# Designing a minibinder against chromophore lyase CpcT/CpeT

The target is chromophore lyase CpcT/CpeT from Cyanobacteriota.

Target sequence: MSEALLNQLATQMAGEFDNRQQSLADPTWFLHLRLWQRPLPSALLGEGYSFFIEQISVASGKPPYRQRILHLTSRDSHLWGQYYALPDPIAYSGAATQPDRLTSLTREDLIALPTCGVAIEYRPASQTFSARLPGDSLCSFTANGITAYVRLKFDLGPESPVPNSPLVLYLEDRGVDPDTGKPTWGPLMGPFQLVKQSAFALPG

Starting binder: NDLLDELRELAREAAKAFKASEDGRSVTFEFRGQRVLARRPEFAPDADEHVLVEYGDRPLWVAFAAFLD

Folding the sequences together gives this model.
């Protein structure tokens, strides 16, 4: 039931994702990204599955950025995703491909982001998990004295209903001006379409 | 379609104007009789690889690939 769906979600989330095909087809709107969702030890945040997430711009040659923690749980027969920040995320740059560097993380290192939780629904017809902020809420967090407001969502599922279709993470994070509702950054011509390239084993 | 072609043309003009700017943060330019603002957002995960273009009420997020050519 929800425990089996939580395991399925975590299994599908765990891996390396890349939008090369999309970026080649439409380079004006879609930077070529590679993104890792690296499973963390079970003990870090208790029940559920935790991930260290970071990404690169493939063309830039710059180190991975946007380090964040996602904790997936089941509550009241619903799936939930809770984001956490790191106090010094740059210190962990590249750790998604060097997972031994993540074994030193402790719960005390993680900064809770209480407005940055997503409700996750499974759609059996398309075999897709859909993650959305509750209602019209925004995820907010403060870094370097600046408070950012983000509308975040993702979908994870097969590209099409045909057998052996690739698994795709549709990612759409947008910065928003909370006073005007206008976008301040992020994809506006549709989501990034990150095709799963390889899987990481879940812990345990 | 004509709207997508127009927006791609705008993105190229924004990239050209931004490359010519001394500021590296923002520039205004003319496009089809309108004043257009292109700027780097103050906080964004990919701020150095994208430019936000404000075209009337239509914001655009232009990837840096348009700036490399």
């Amino acid at each position: 039931m929800s425990e089996a769906l939580l395991n399925q979600l975590a299994t599908q989330m765990a891996g390396e994702f890349d939008n090369r095909q999309q970026s080649l087809a439409d380079p004006t709107w879609f930077l070529h990204l590679r993104l890792w969702q690296r499973p963390l030890p079970s003990a870090l945040l208790g029940e559920g599955y935790s991930f260290f997430i970071e990404q690169i711009s493939v063309a830039s040659g710059k180190p991975p950025y946007r380090q964040r923690i996602l904790h997936l749980t089941s509550r009241d027969s619903h799936l939930w995703g809770q984001y956490y920040a790191l106090p010094d995320p740059i210190a962990y740059s590249g750790a998604a491909t060097q997972p031994d560097r993540l074994t030193s993380l402790t719960r005390e290192d993680l900064i809770a982001l209480p407005t940055c939780g997503v409700a996750i629904e499974y759609r059996p017809a398309s075999q897709t998990f859909s993650a959305r902020l509750p209602g019209d809420s925004l995820c907010s967090f403060t870094a370097n004295g600046i408070t950012a407001y983000v509308r975040l969502k993702f979908d994870l599922g097969p590209e099409s209903p045909v057998p052996n279709s690739p698994l795709v993470l549709y990612l759409e994070d947008r910065g928003v001006d909370p006073d005007t509702g206008k976008p301040t950054w992020g994809p506006l011509m549709g989501p990034f379409q990150l095709v799963k390239q390889s899987a990481f084993a879940l812990p345990g | 379609n004509d709207l997508l072609d127009e927006l791609r043309e705008l993105a190229r003009e924004a990239a050209k104007a931004f490359k010519a700017s001394e500021d590296g943060r923002s520039v205004t330019f003319e496009f089809r009789g309108q004043r257009v603002l292109a700027r780097r957002p103050e906080f964004a995960p990919d701020a150095d690889e994208h430019v936000l273009v404000e075209y009337g009420d239509r914001p655009l997020w232009v990837a840096f690939a348009a700036f490399l050519d």

Every structure and effect described here comes from a computer prediction, not from a measurement.

## Strand 3 and helix 1

Q: In strand 3 of the binder, Leu52 rests against the target's Thr184. What does Leu52Phe do?

A: The variant ranks far better and becomes the baseline for the next step. Phe52 covers target Pro183, Thr184 and Trp185, probably because a broad ring spans more of this loop than leucine can. Elsewhere, binder Ala11 meets target Trp29, while binder Pro59 leaves Pro183.

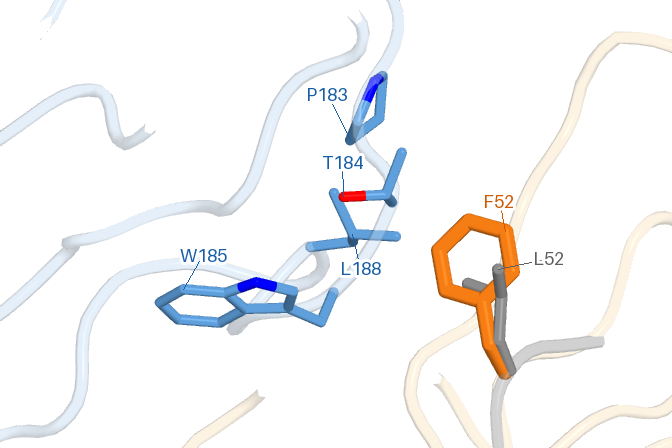
Leu52Phe beside target Pro183, Thr184, Trp185 and Leu188, with the old side chain gray, the new one orange and target residues blue. The close-ups each come from a single predicted structure, whose polar contacts are dashed; the description keeps to bonds found in a majority of the models.

Q: Ala11, in the binder's helix 1, now touches target Trp29. How does Ala11Glu fare?

A: It is strongly disfavored by the calculation and is dropped. No reliable binding pose emerges, perhaps because a longer, charged side chain fits badly where a methyl group met the tryptophan ring.

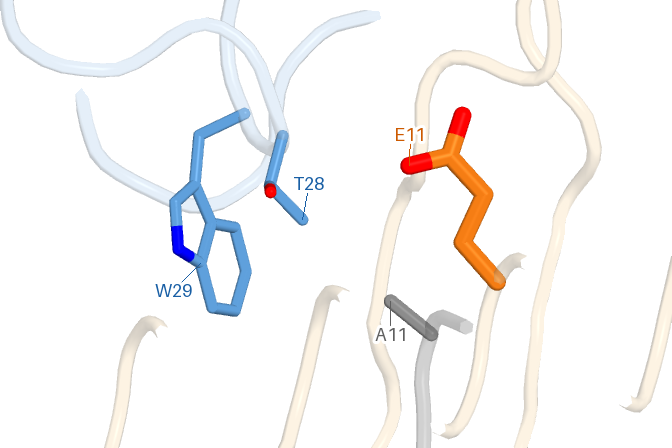
Ala11Glu with target Thr28 and Trp29.

## The binder's loop

Q: Binder Asp46 touches target Leu31 and Tyr65 and hydrogen-bonds to the tyrosine. What follows from Asp46His?

A: This is a better predicted binder, and it becomes the baseline. His46 keeps both neighbors, adds target Leu33, Gln55, Ile56 and Ser57, and hydrogen-bonds to Gln55 instead. A ring that can both pack and hydrogen-bond seems to suit this partly nonpolar patch better than a carboxylate. Binder Arg8 also gains contact with target Trp29, and binder Glu49 bonds to target Ser60, though binder Pro45 loses target Arg66.

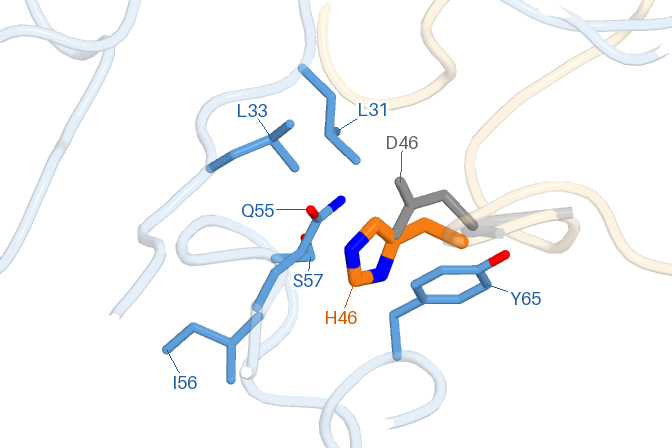
Asp46His among target Leu31, Leu33, Gln55, Ile56, Ser57 and Tyr65.

## The target loop around Trp185

Q: Trp61, in the binder's strand 4, lies along target Trp185, Gly186, Pro187 and Leu188. What is the effect of Trp61Gln?

A: It is predicted to destabilize the complex severely, so Trp61 stays. The variant has no convincing pose, which suggests that a slim, polar side chain cannot match the indole's broad packing surface.

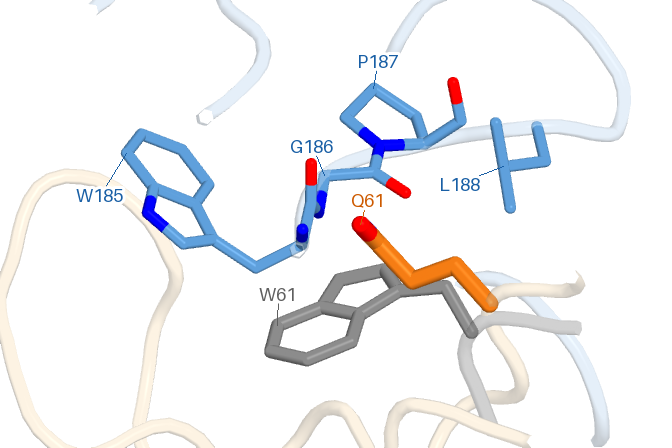
Trp61Gln overlaid on the baseline pose, with target Trp185, Gly186, Pro187 and Leu188.

Q: Binder Phe52 covers target Pro183, Thr184 and Trp185. What happens with Phe52Arg?

A: The design ranks far worse, and Phe52 is retained. The binder can no longer be placed with confidence. Arginine is long enough, but its charge and flexibility probably suit this surface less than either leucine or phenylalanine.

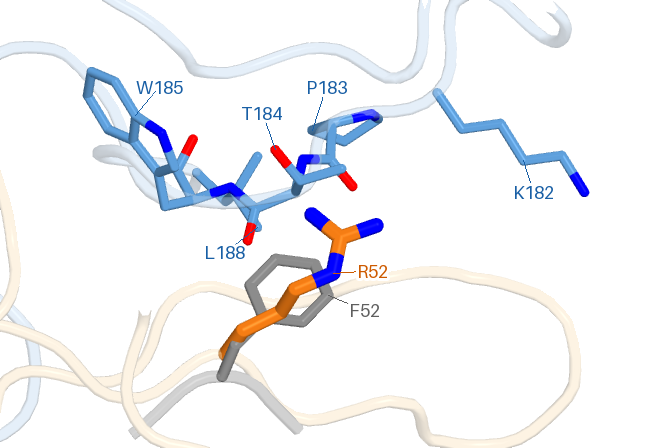
Phe52Arg overlaid on the baseline pose, with target Lys182, Pro183, Thr184, Trp185 and Leu188.

## Helix 1 at target Asp26

Q: Binder Arg8 forms a salt bridge with target Asp26 and leans on Trp29. What comes of Arg8Leu?

A: This replacement is expected to hurt greatly and is not kept. The pose becomes uncertain. Leucine might still pack against a tryptophan, but it cannot pair with aspartate, so the missing salt bridge is a likely cause.

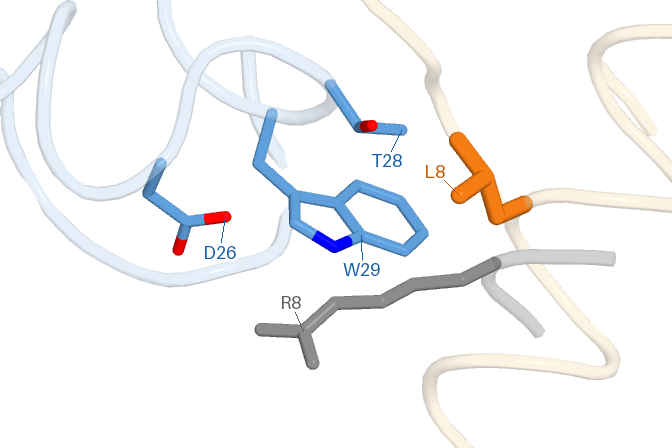
Arg8Leu near target Asp26, Thr28 and Trp29.

## The binder's loop and other sites

Q: Binder Pro45 touches target Tyr65 and Trp185, while binder Phe52 covers target Pro183 through Trp185. How does Pro45Asp/Phe52Lys compare with the baseline?

A: It is a much poorer predicted binder and is discarded. With no dependable pose, the two effects cannot be separated. Both put a charge in place of a nonpolar ring, and the result with arginine suggests that Lys52 alone could be enough.

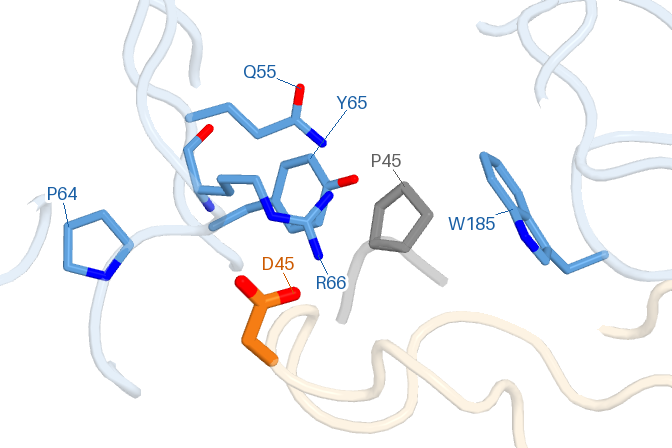
Pro45Asp overlaid on the baseline pose, with target Gln55, Tyr65, Arg66 and Trp185.

Q: Binder Glu42 only grazes target Ile146 and Trp185, and binder Phe67 has no consistent partner on the target. What does Glu42Lys/Phe67Tyr do?

A: The calculation strongly disfavors the pair, and neither replacement is kept. No clear pose is found, which such sparse contacts do not explain. The charge reversal or the added hydroxyl might disturb the binder's own structure.

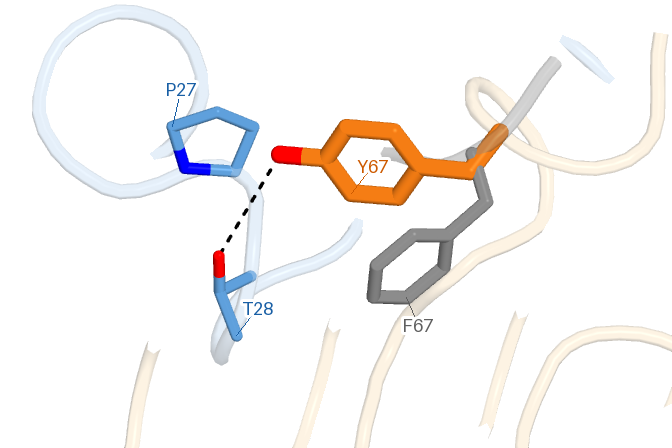
Phe67Tyr with target Pro27 and Thr28.

Q: Ala44, in the binder's loop, sits against target Trp185. How does Ala44Glu rank?

A: It ranks far worse, so alanine remains. Glu44 still touches Trp185, but binder Pro45 loses that contact. Binder His46 also loses its bond to target Gln55, and binder Arg8 leaves target Trp29. The larger, charged side chain may nudge the loop out of place.

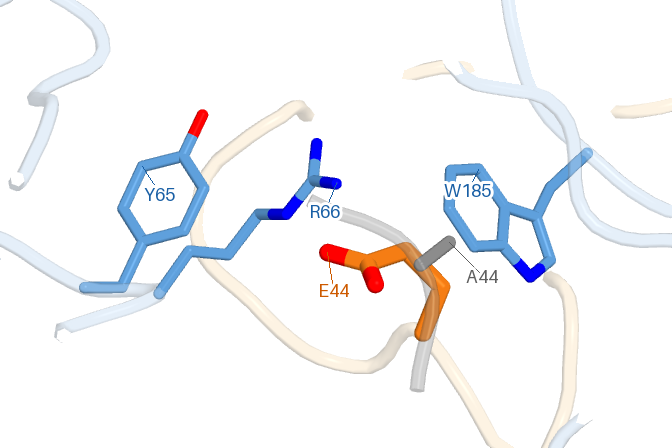
Ala44Glu near target Tyr65, Arg66 and Trp185.

Q: Binder Glu42 brushes target Ile146 and Trp185, and binder Phe43 nestles against target Ala143, Ile146 and Ala148. What is predicted for Glu42Val/Phe43Ala?

A: The pair is expected to hurt badly and is set aside. It yields no trustworthy pose. Removing a ring from a hydrophobic patch is a plausible cause, but neither replacement is tested alone, and the other variant that alters Glu42 also loses its pose.

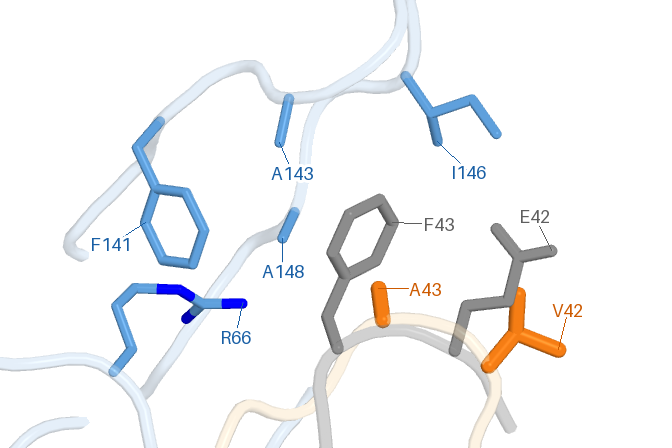
Glu42Val/Phe43Ala overlaid on the baseline pose, with target Arg66, Phe141, Ala143, Ile146 and Ala148.

## Helix 1 and strand 4

Q: Binder Leu4 barely reaches target Trp29 and Met189, and binder Pro59 touches target Leu188. What does Leu4Met/Pro59Tyr bring?

A: Together they are predicted to stabilize the complex, and both enter the baseline. Met4 packs against Trp29 and Met189, and Tyr59 lies against target Lys182 and Pro183. Neither position 59 nor binder Trp61 now touches Leu188. The longer reach of either new side chain could explain the gain, so neither gets sole credit.

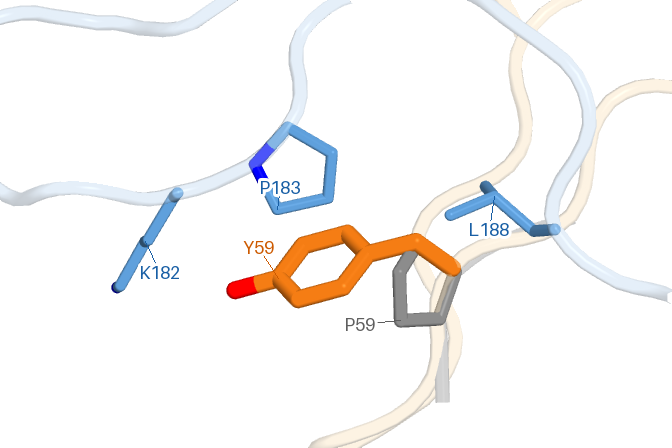
Pro59Tyr with target Lys182, Pro183 and Leu188.

Q: In this baseline, binder Trp61 contacts target Trp185, Gly186 and Pro187. How does Trp61Gln fare here?

A: It is a poorer predicted binder and is not adopted, though the drop is smaller than before. Gln61 touches Gly186 and hydrogen-bonds to its backbone, but loses the other two neighbors. Other contacts shift too, and binder His46 loses its bond to target Gln55. Met4 and Tyr59 may help hold the pose, yet the new hydrogen bond apparently cannot replace the ring's packing.

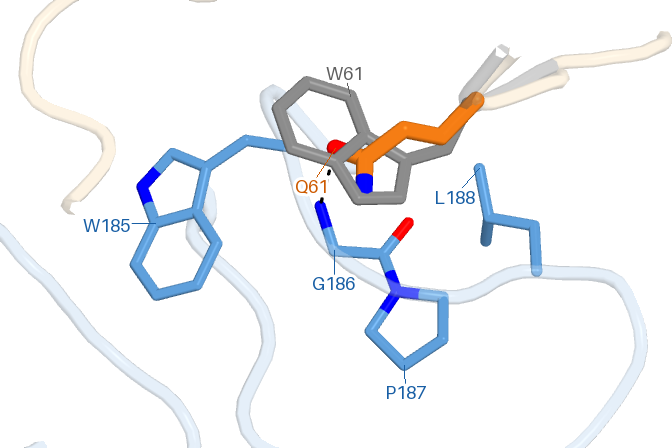
Trp61Gln with target Trp185, Gly186, Pro187 and Leu188.

Q: Binder Leu7 rests on target Trp29, and binder Trp61 on target Trp185 through Pro187. What about Leu7Phe/Trp61Gln?

A: The combination ranks worse, leaving the baseline unchanged. Phe7 touches Trp29 and adds target Met189, while Gln61 again bonds to the Gly186 backbone. The binder's Arg8 leaves Trp29, and its His46 loses the bond to target Gln55. Trp61Gln alone also ranks worse, so this step says little about Phe7.

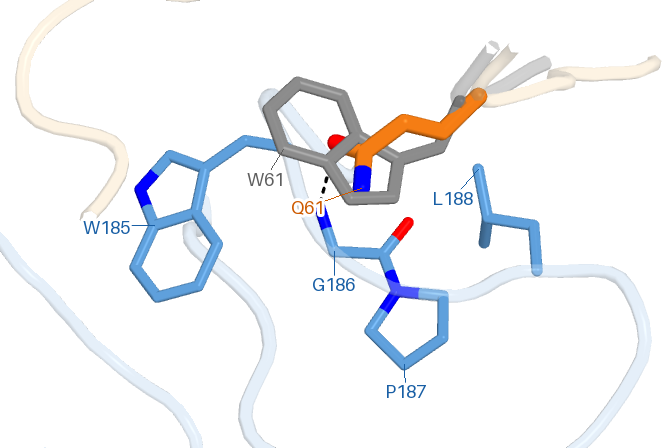
Trp61Gln, from Leu7Phe/Trp61Gln, beside target Trp185, Gly186, Pro187 and Leu188.

## Around target Trp29

Q: Leu60, in the binder's strand 4, presses against target Trp29. What is the effect of Leu60Trp?

A: It is strongly disfavored by the calculation, and leucine stays. The prediction settles on no credible pose. Several binder side chains already surround Trp29, probably leaving too little room for an indole.

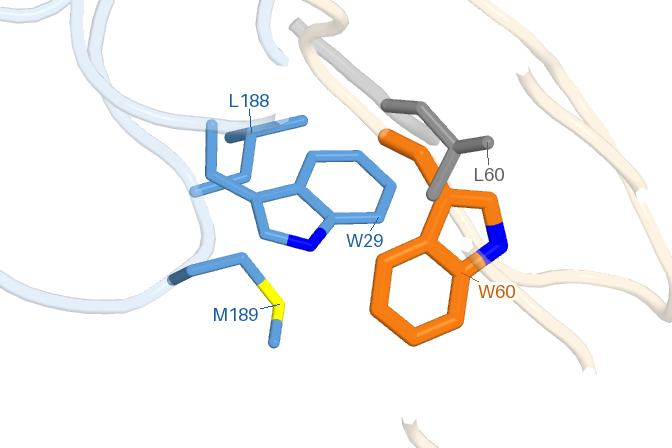
Leu60Trp near target Trp29, Leu188 and Met189.

Q: Binder Val62, in the same strand, makes only glancing contact with target Thr28 and Trp29. What does Val62Gln do?

A: The result is a far poorer predicted binder, which is discarded. Its pose is unreliable, and the faint contacts do not explain why. Valine favors strands and may support the binder's fold in a way glutamine cannot.

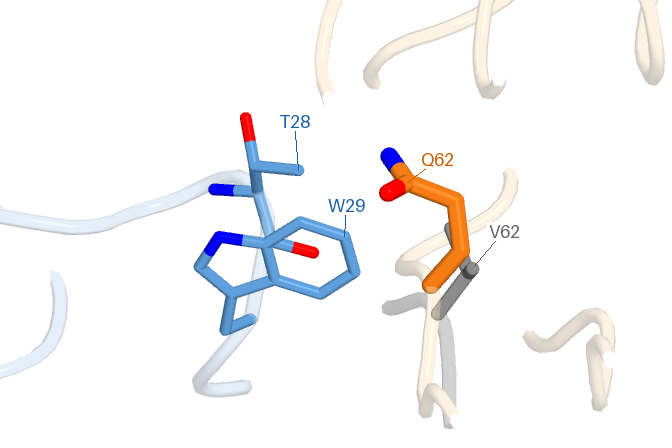
Val62Gln with target Thr28 and Trp29.

Q: Binder Leu7 packs against target Trp29. How does Leu7Phe fare on its own?

A: It ranks far worse, so Leu7 is kept. Phe7 again reaches both Trp29 and target Met189, but binder Arg8 leaves Trp29, and binder His46 trades target Ile56 and Ser57 for Leu33 and a hydrogen bond to Tyr65. The larger ring may shift how the binder sits. The contacts do not explain why the drop is milder alongside Trp61Gln.

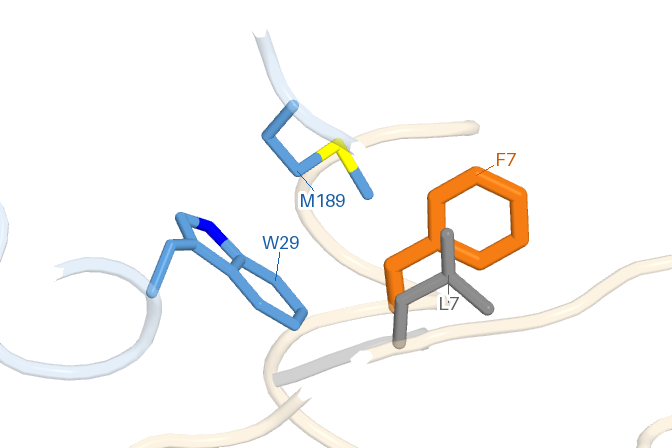
Leu7Phe with target Trp29 and Met189.

## What this target wants from a binder

The best design carries Leu4Met/Asp46His/Leu52Phe/Pro59Tyr. It ranks far better than the start, and its interface is predicted with confidence.

Final binder: NDLMDELRELAREAAKAFKASEDGRSVTFEFRGQRVLARRPEFAPHADEHVFVEYGDRYLWVAFAAFLD

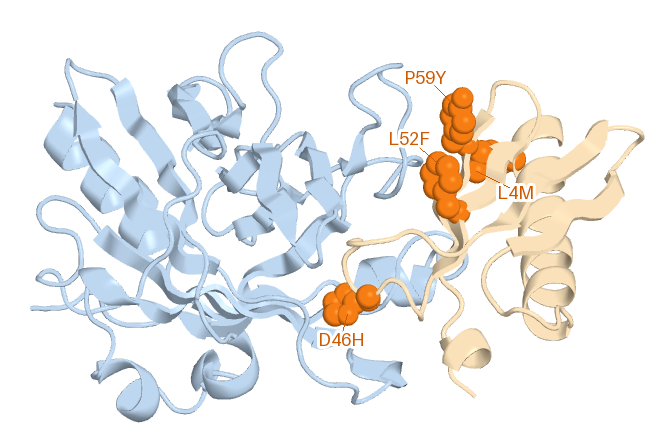
The final complex, with the target pale blue, the binder pale orange and side chains that differ from the start as orange spheres.

Along the target's Lys182 to Pro187 loop, the predictions favor aromatic binder residues: Phe52 and Trp61, plus Tyr59, which is tested only together with Met4. Around target Trp29 they favor small or medium nonpolar side chains, namely binder Met4, Leu7, Ala11 and Leu60, with Arg8 pairing with target Asp26.

In the binder's loop, they favor a small Ala44 against target Trp185 and a His46 that packs near target Leu31 and bonds to Gln55. Binder Phe43 and Pro45 supply nonpolar contacts that look worth keeping, though neither is changed alone. The modelled interface also includes untested polar links from binder Asp48 to target Lys62, from binder Glu49 to target Ser57 and Ser60, and between the backbones of binder Ala63 and target Thr28.

The predictions argue against charges at binder positions 11, 44 and 52, bulky rings at 7 and 60, glutamine at 61 and loss of the Arg8 salt bridge. They also favor caution with residues such as binder Val62, which hardly touches the target yet is costly to replace with glutamine.